Designing a nanobody against a bdelloid glutaredoxin

Let us begin with a tyrosine. It sits on a strand of our target, mitochondrial glutaredoxin-2 from Bdelloidea, and all three binding loops of our starting nanobody, CDR1 to CDR3, meet around it.

Here is the target: MRVCRGKNAFYPFDGFLPIQLKKPFHSDTTKMPSAAEHIQELIHQYPVVVFSKSTCPYCRTAKKLLSKYNLEDKYYVLELNELSNTDEYQDELKNLTDDRTVPRIFIGGKCIGDEEDLENLEKQGDLTVLLKKHKAIEDL

And here is the starting nanobody: QVQLQESGGGLVQAGGSLRLSCAASGSIFGKNPAGWYRQAPGKQREFVAISMANRTLVAGSVKGRFTISRDNAKNTVYLQMNSLEPEDTAVYYCNVHYNGENYWGQGTQVTVSA

Co-folded model of the target and the binder:
Amino acid sequence: MRVCRGKNAFYPFDGFLPIQLKKPFHSDTTKMPSAAEHIQELIHQYPVVVFSKSTCPYCRTAKKLLSKYNLEDKYYVLELNELSNTDEYQDELKNLTDDRTVPRIFIGGKCIGDEEDLENLEKQGDLTVLLKKHKAIEDL
Amino acid sequence: QVQLQESGGGLVQAGGSLRLSCAASGSIFGKNPAGWYRQAPGKQREFVAISMANRTLVAGSVKGRFTISRDNAKNTVYLQMNSLEPEDTAVYYCNVHYNGENYWGQGTQVTVSA
Repeated sequence: MRVCRGKNAFYPFDGFLPIQLKKPFHSDTTKMPSAAEHIQELIHQYPVVVFSKSTCPYCRTAKKLLSKYNLEDKYYVLELNELSNTDEYQDELKNLTDDRTVPRIFIGGKCIGDEEDLENLEKQGDLTVLLKKHKAIEDL
Repeated sequence: QVQLQESGGGLVQAGGSLRLSCAASGSIFGKNPAGWYRQAPGKQREFVAISMANRTLVAGSVKGRFTISRDNAKNTVYLQMNSLEPEDTAVYYCNVHYNGENYWGQGTQVTVSA
């Protein structure tokens, strides 16, 4: 089973002083990767985010499993195969999670893995708990 | 069923401005993510801008020139395009995301002449 090894379990600066003048990332500032910014905005705006390819059977299975939870506006799916820079998105997913493959599933801003990881959380009853923790579903 | 209709495209000189509109056949926009993508001839669709419940985001290539907004009373999403360049020539598509599904309009042509 693949498990996400989040590279950013800590933020880039765990030091005592803020490094406000120069950030440590080394991008050419006028060409900041739109994929990286887009991914970060999505995973922080929505309790559940799936990066998907609509032609991938595992992606369909993951989305079908999540559909049981009536997530409504708490749930965002980005279909990477509909974008011209698919590889840019997958490269950024690899940077964040050590895995560029889809589906890549985030709950509460943290990667939980792929379809198999989602199924395991569901079987253990942990998926409902995690969804409630991040307010993707109501406590009823 | 969700139906999206883009309008406001056309021919414009470099340095000019256009405002695209996307109207929906229902109250789909609300707090649902809605945005704009574009497809230049011979290329696949690329992200341009998205309006989310609490934030907007524009692609780096158009930051400072394009602005996305919405008017929920009119069930409409807008793309204001300023300082247009020939490289902005494309078919622009409206998109809304609802409950795991993406819905697309038919597109509107924007042509920027030198």

Nothing here is measured in a lab: both structures and outcomes are computed. Numbering runs sequentially along each chain, without an antibody scheme.

Our tyrosine is target Tyr76. Nearby, the target presents a helix carrying Glu37, His38, Glu41 and Gln45, followed by Tyr46, and a loop carrying Glu72 and Asp73. We compare each design with the parent sequence, meaning the best so far, and all substitutions are in the nanobody.

Design 1. We change leucine 57 to proline, glycine 100 to serine and asparagine 102 to serine, and predicted binding goes down sharply. In the parent, Leu57 of CDR2 rests against target Glu37, His38 and Glu41. In CDR3, Gly100 grazes the target strand and Asn102 hydrogen-bonds to the backbone of target Val77. The variant cannot be placed reliably. Proline may distort CDR2, but we cannot separate the substitutions.

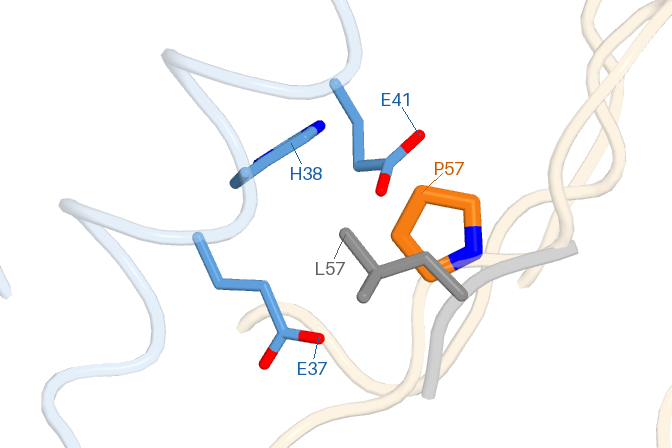
Leucine 57 to proline, overlaid on the parent's pose, with the old side chain gray, the new one orange, and target Glu37, His38 and Glu41 blue. Throughout, dashed lines are the polar contacts of just the one model drawn; the description keeps to bonds found in a majority of the models.

Design 2. With isoleucine 50 to asparagine, modelled binding deteriorates versus the parent sequence. Ile50, in CDR2, lies against target Tyr76, and no dependable pose emerges for its replacement. A polar amide is probably a poor substitute for hydrocarbon beside that ring.

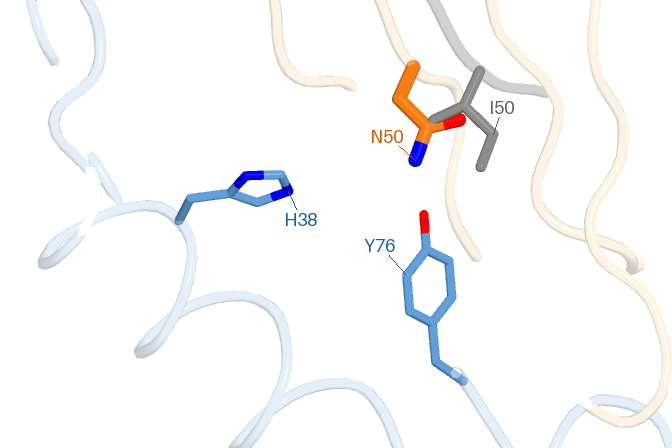
Isoleucine 50 to asparagine, beside target His38 and Tyr76.

Design 3. For asparagine 54 to aspartate, leucine 57 to isoleucine and glycine 100 to asparagine, predicted affinity is far lower. The parent's Asn54 only brushes target Gln45, and Gly100 is similarly peripheral, whereas Leu57 sits on the helix. Isoleucine branches closer to the backbone and may fit there poorly, though with other changes present and the pose uncertain, that remains a guess.

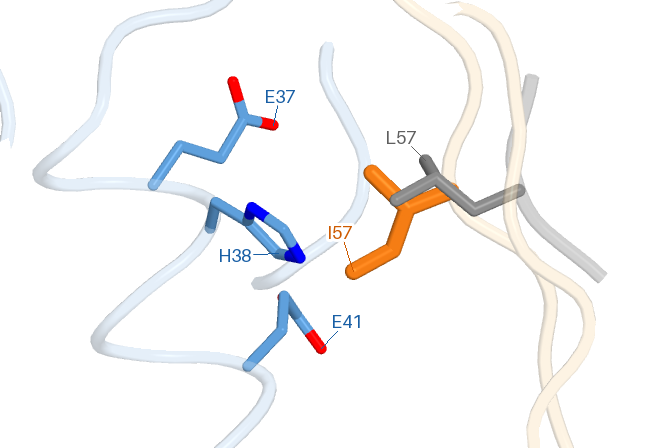
Leucine 57 to isoleucine, with target Glu37, His38 and Glu41.

Design 4. The variant with asparagine 32 to aspartate, isoleucine 50 to valine and leucine 57 to histidine is expected to be a much weaker binder. Its placement is unresolved, so we reason from the parent. Asn32 of CDR1 skims target Asp73, which could repel a new acid. Valine offers target Tyr76 less surface, and histidine brings a polar ring to the helix. Any of these might contribute.

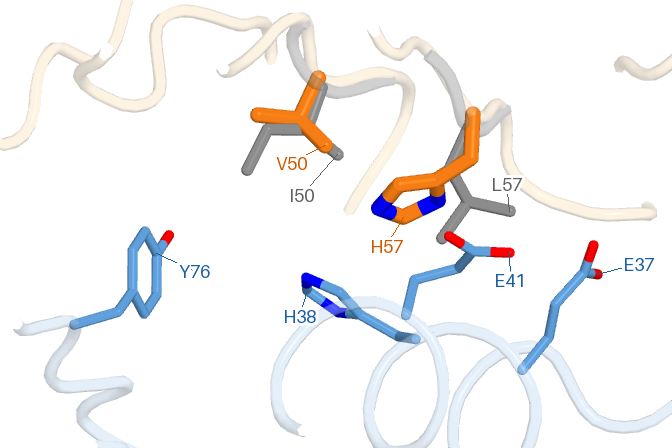
Leucine 57 to histidine and isoleucine 50 to valine, overlaid on the parent's pose, with target Glu37, His38, Glu41 and Tyr76.

Design 5. Asparagine 102 to phenylalanine, against the parent sequence, gives much weaker computed binding. The asparagine hydrogen-bonds to the backbone of target Val77, which a phenyl ring cannot do. Lacking a trustworthy pose, we cannot tell whether the missing bond or the added bulk matters.

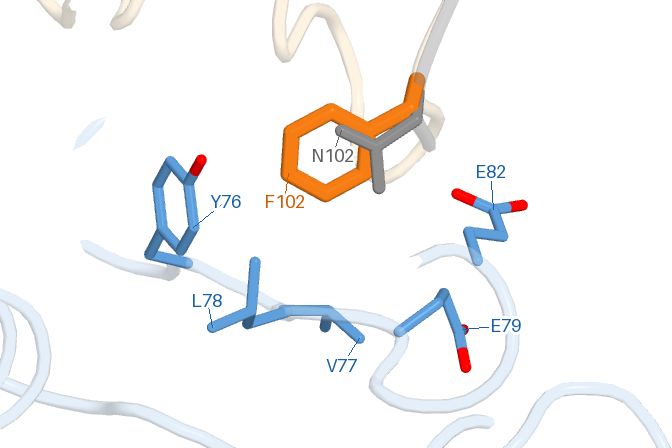
Asparagine 102 to phenylalanine, overlaid on the parent's pose, near target Tyr76, Val77 and Leu78.

Design 6. Now take proline 33 to tryptophan: predicted binding goes down. Pro33, in CDR1, nestles against target Tyr46 and Tyr76, and proline rings often pair well with aromatic faces. The variant has no settled position, but tryptophan is plausibly too large for this spot.

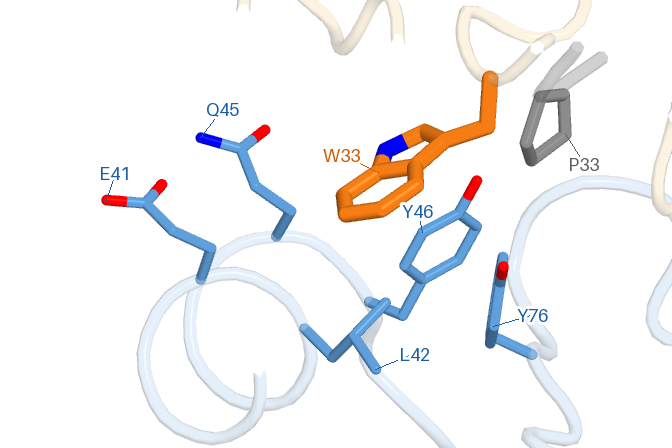
Proline 33 to tryptophan, with target Leu42, Tyr46 and Tyr76.

Design 7. With proline 33 to leucine, modelled binding deteriorates steeply. We get no reliable picture of what replaces the contacts with the two target tyrosines. Leucine is smaller than tryptophan yet fares worse, so size alone is unlikely to explain it. Proline's shape or its restraint on the backbone may be what counts.

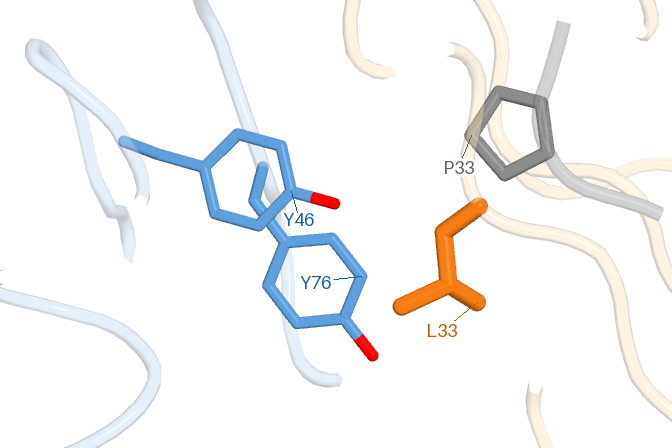
Proline 33 to leucine, beside target Tyr46 and Tyr76.

Design 8. For histidine 97 to glutamine, predicted affinity is far higher. At this CDR3 position, both residues lie against target Tyr76 and Val77 and hydrogen-bond to the latter's backbone. The differences appear elsewhere. Nanobody Tyr98 now meets target Glu72, while Asn99 gains a hydrogen bond to the backbone of target Leu71 and a backbone-to-backbone bond with Glu72. Nanobody Asn102 loses its bond to Val77, and Arg45 loses a bond to target Ser84. Perhaps the flexible glutamine lets CDR3 settle against the target loop. This becomes the parent sequence.

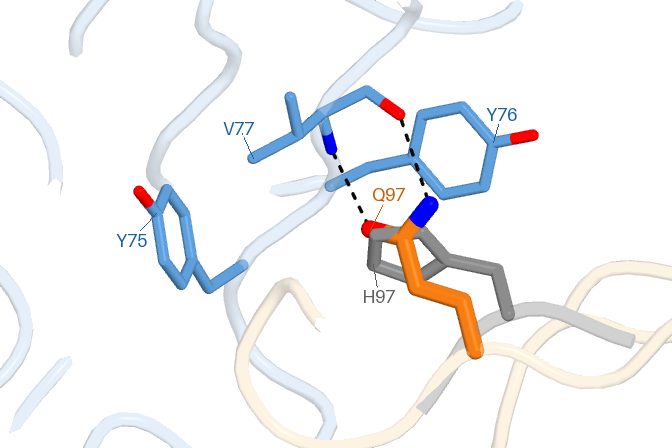
Histidine 97 to glutamine, with target Tyr75, Tyr76 and Val77.

Design 9. The asparagine 99 to aspartate variant is expected to be a weaker binder than this new parent. Aspartate keeps the hydrogen bonds to the backbone of target Leu71 and Glu72 and adds contact with target Asn70, so lost contacts do not explain the decline. A negative charge beside an acidic loop might.

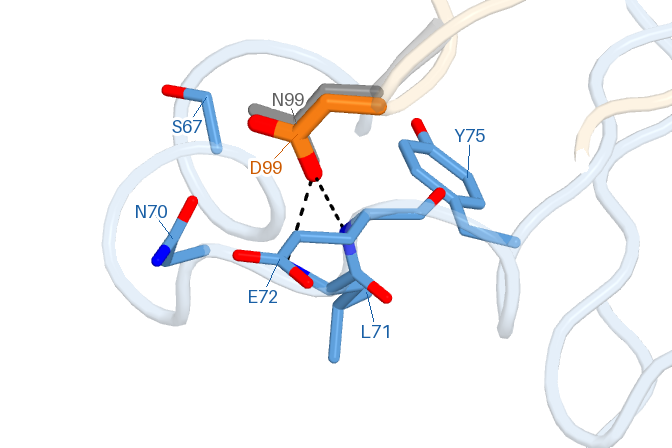
Asparagine 99 to aspartate, with target Asn70, Leu71 and Glu72.

Design 10. Arginine 55 to tyrosine, against the parent sequence, gives much weaker computed binding. In CDR2, Arg55 leans on target Glu41 and Gln45 and forms a salt bridge with the glutamate. Tyrosine touches both but cannot pair charges, which suggests that packing alone is insufficient here.

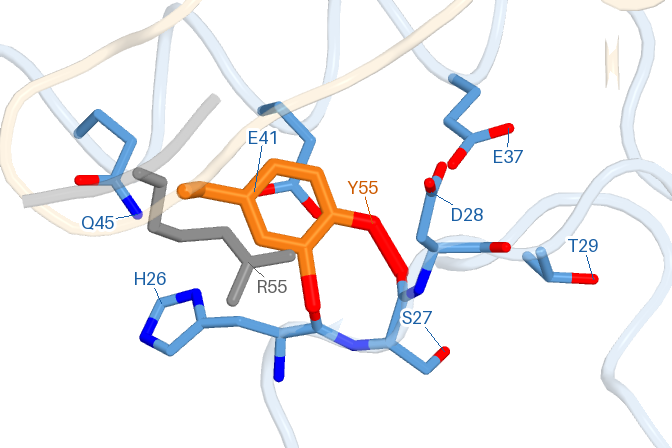
Arginine 55 to tyrosine, near target Glu37, Glu41 and Gln45.

Design 11. We change asparagine 32 to serine, arginine 55 to serine and asparagine 99 to glycine, and predicted binding goes down. Ser32 remains marginal. Ser55 hydrogen-bonds to target Glu41 and Gln45 but lacks the salt bridge, and Gly99 retains only the backbone-to-backbone bond with target Glu72. New bonds from the nanobody backbone to target Gln45 and Tyr46 apparently fail to compensate, although we cannot apportion the loss.

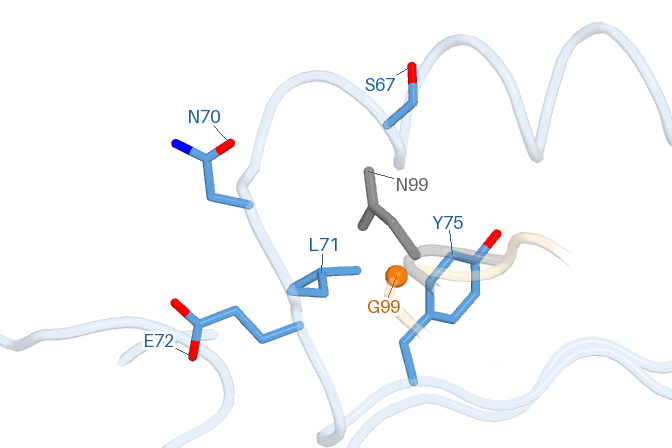
Asparagine 99 to glycine, beside target Asn70, Leu71 and Glu72.

Design 12. With proline 33 to methionine, glutamine 97 to isoleucine and glycine 100 to threonine, modelled binding deteriorates greatly. No convincing complex emerges. We have removed the proline from the target tyrosines, replaced a polar partner of target Val77 with hydrocarbon, and added a branched side chain beside the strand. Each could be costly.

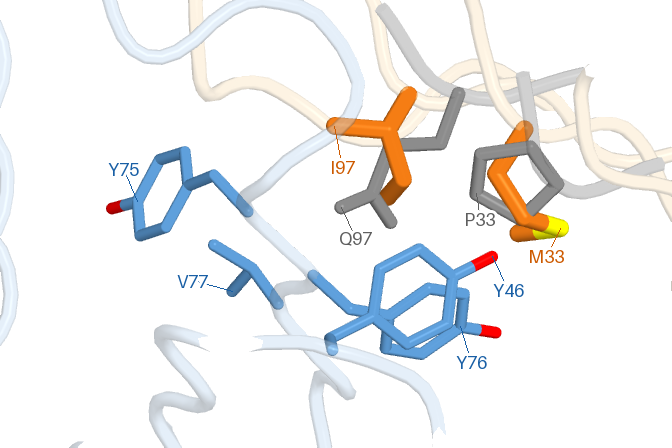
Glutamine 97 to isoleucine and proline 33 to methionine, with target Tyr46, Tyr75, Tyr76 and Val77.

Design 13. For methionine 52 to tyrosine, alanine 53 to leucine and leucine 57 to isoleucine, predicted affinity is far lower. In the parent, Met52 reaches across target Glu41, Gln45 and Tyr46, Ala53 grazes Tyr46, and Leu57 covers the helix. The new contacts are uncertain, but bulkier or differently branched side chains may crowd this face of CDR2.

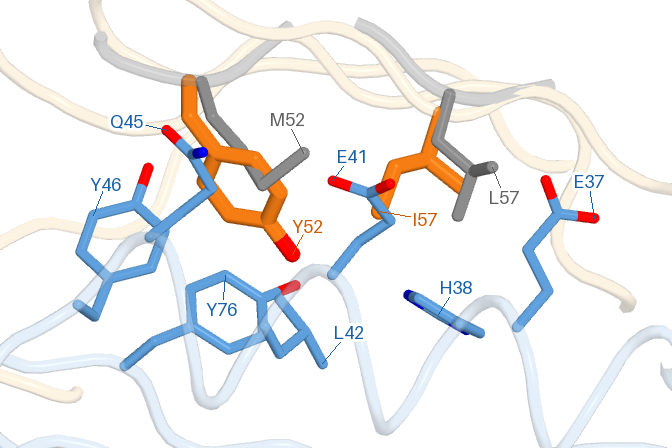
Methionine 52 to tyrosine and leucine 57 to isoleucine, overlaid on the parent's pose, with target His38, Glu41, Gln45 and Tyr46.

Design 14. The variant with asparagine 32 to serine alone is expected to be a weaker binder. Asparagine brushes target Asp73, and serine brushes both Asp73 and Tyr46. The nanobody backbone even gains hydrogen bonds to those residues, so the contacts leave this outcome unexplained. The same substitution may account for some of the loss in design 11.

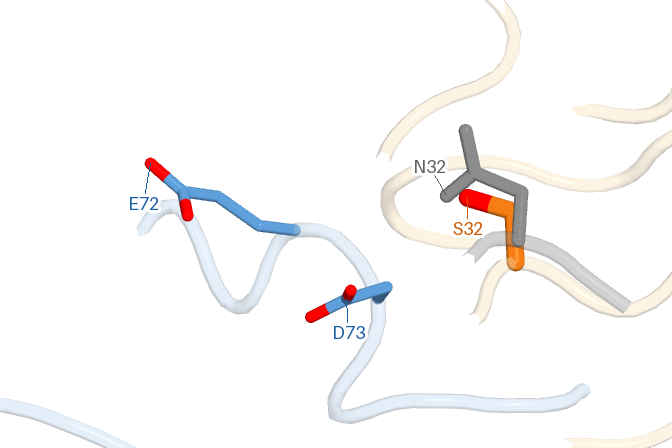
Asparagine 32 to serine, near target Glu72 and Asp73.

Design 15. Leucine 57 to tyrosine, against the parent sequence, gives much weaker computed binding. Here position 57 changes by itself. Leucine fits against target Glu37, His38 and Glu41, while the tyrosine variant cannot be positioned with confidence. Together with the earlier replacements, this suggests that the helix prefers leucine's particular shape.

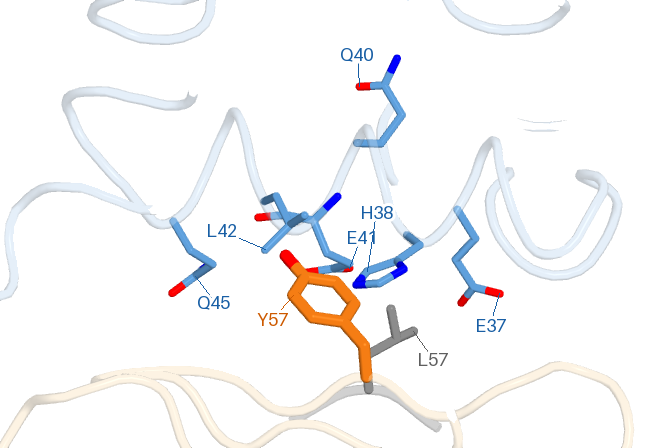
Leucine 57 to tyrosine, overlaid on the parent's pose, with target Glu37, His38 and Glu41.

Design 16. We change lysine 31 to arginine, alanine 53 to arginine and valine 58 to serine, and predicted binding goes up. Where the parent's Lys31 simply rests on target Asp73, Arg31 also forms a salt bridge, as lysine does in the starting design. Arg53 turns a glancing contact into packing on target Tyr46, bonds to that residue through its own backbone, and hydrogen-bonds to the backbone of target Gln45. The backbone of nanobody Asn54 also gains a bond to Gln45. Position 58 makes no consistent contact either way. The arginines are plausible contributors, but none of the substitutions is tested alone, and all three enter the parent sequence.

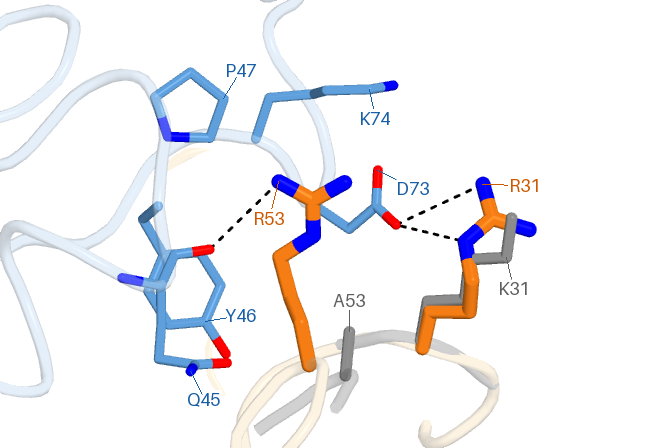
Alanine 53 to arginine and lysine 31 to arginine, with target Gln45, Tyr46 and Asp73.

Design 17. With arginine 53 to proline, modelled binding deteriorates. Proline scarcely reaches target Tyr46 and makes neither of arginine's hydrogen bonds, as we might expect without a long side chain or a backbone NH. Nanobody Met52 also leaves target Glu41, and Asn54 loses its bond to target Gln45. This supports a useful role for Arg53.

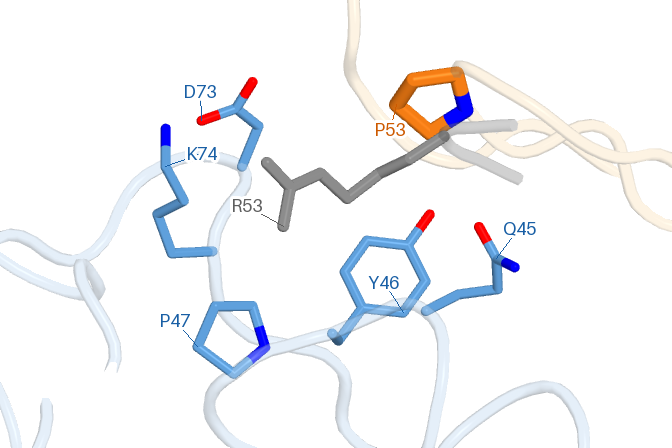
Arginine 53 to proline, beside target Gln45, Tyr46 and Pro47.

Design 18. For proline 33 to isoleucine, predicted affinity is far lower. Isoleucine still touches target Tyr46 and Tyr76. However, nanobody Arg53 loses its packing on Tyr46 and its bond to the backbone of target Gln45, and framework Gln44 parts from target Ser84. Proline may therefore help seat the wider interface, which would fit every replacement we have seen.

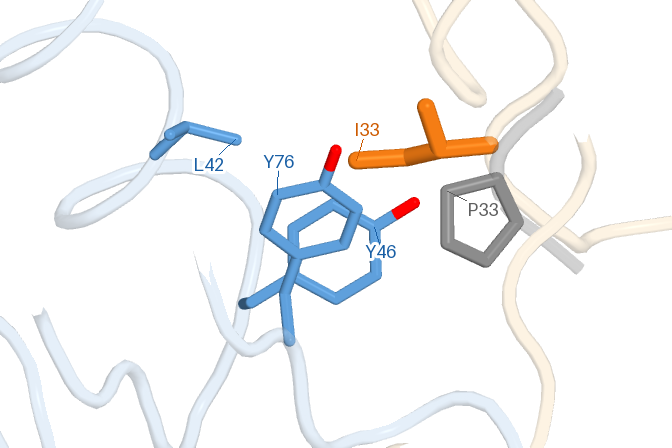
Proline 33 to isoleucine, with target Leu42, Tyr46 and Tyr76.

Our best overall is design 16, which carries lysine 31 to arginine, alanine 53 to arginine, valine 58 to serine and histidine 97 to glutamine. It is predicted to bind far better than the start, with moderate confidence in its interface.

Here is its sequence: QVQLQESGGGLVQAGGSLRLSCAASGSIFGRNPAGWYRQAPGKQREFVAISMRNRTLSAGSVKGRFTISRDNAKNTVYLQMNSLEPEDTAVYYCNVQYNGENYWGQGTQVTVSA

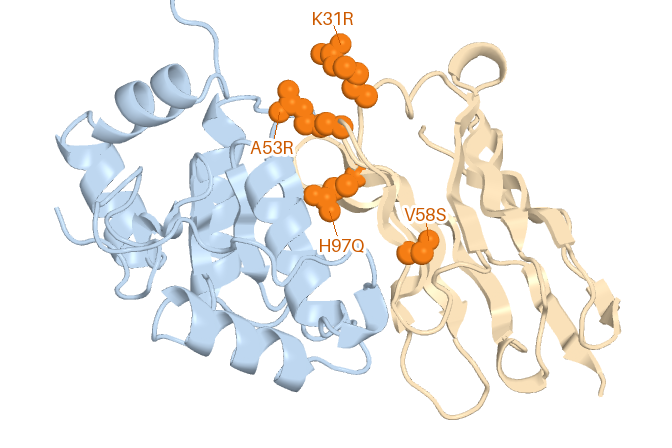
The whole final complex, with the target pale blue, the nanobody pale orange, and side chains that differ from the start as orange spheres.

So what does this target want? At the centre, the predictions favor proline at nanobody position 33 against target Tyr46 and Tyr76, hydrophobic isoleucine at 50 beside Tyr76, and glutamine at 97 bonding to the strand's backbone. Along the target helix, the favored design keeps leucine at 57, flexible methionine at 52, and arginine at 55 to pair with Glu41. Arginine at 53 engages the helix's end.

At the target's acidic loop, the predictions favor neutral asparagine at 99 and asparagine over serine at 32, alongside a positive side chain at 31 facing Asp73. The framework adds contacts that these designs never probe, including Phe47 on target His38, Tyr37 on target Leu83, and Lys63 paired with target Glu37.

The predictions disfavor replacing the proline at 33, introducing one at 53, placing an acid at 99, or putting aromatic rings at 55, 57 or 102. Above all, they seem to reward matching shape and charge more than simply adding hydrogen bonds.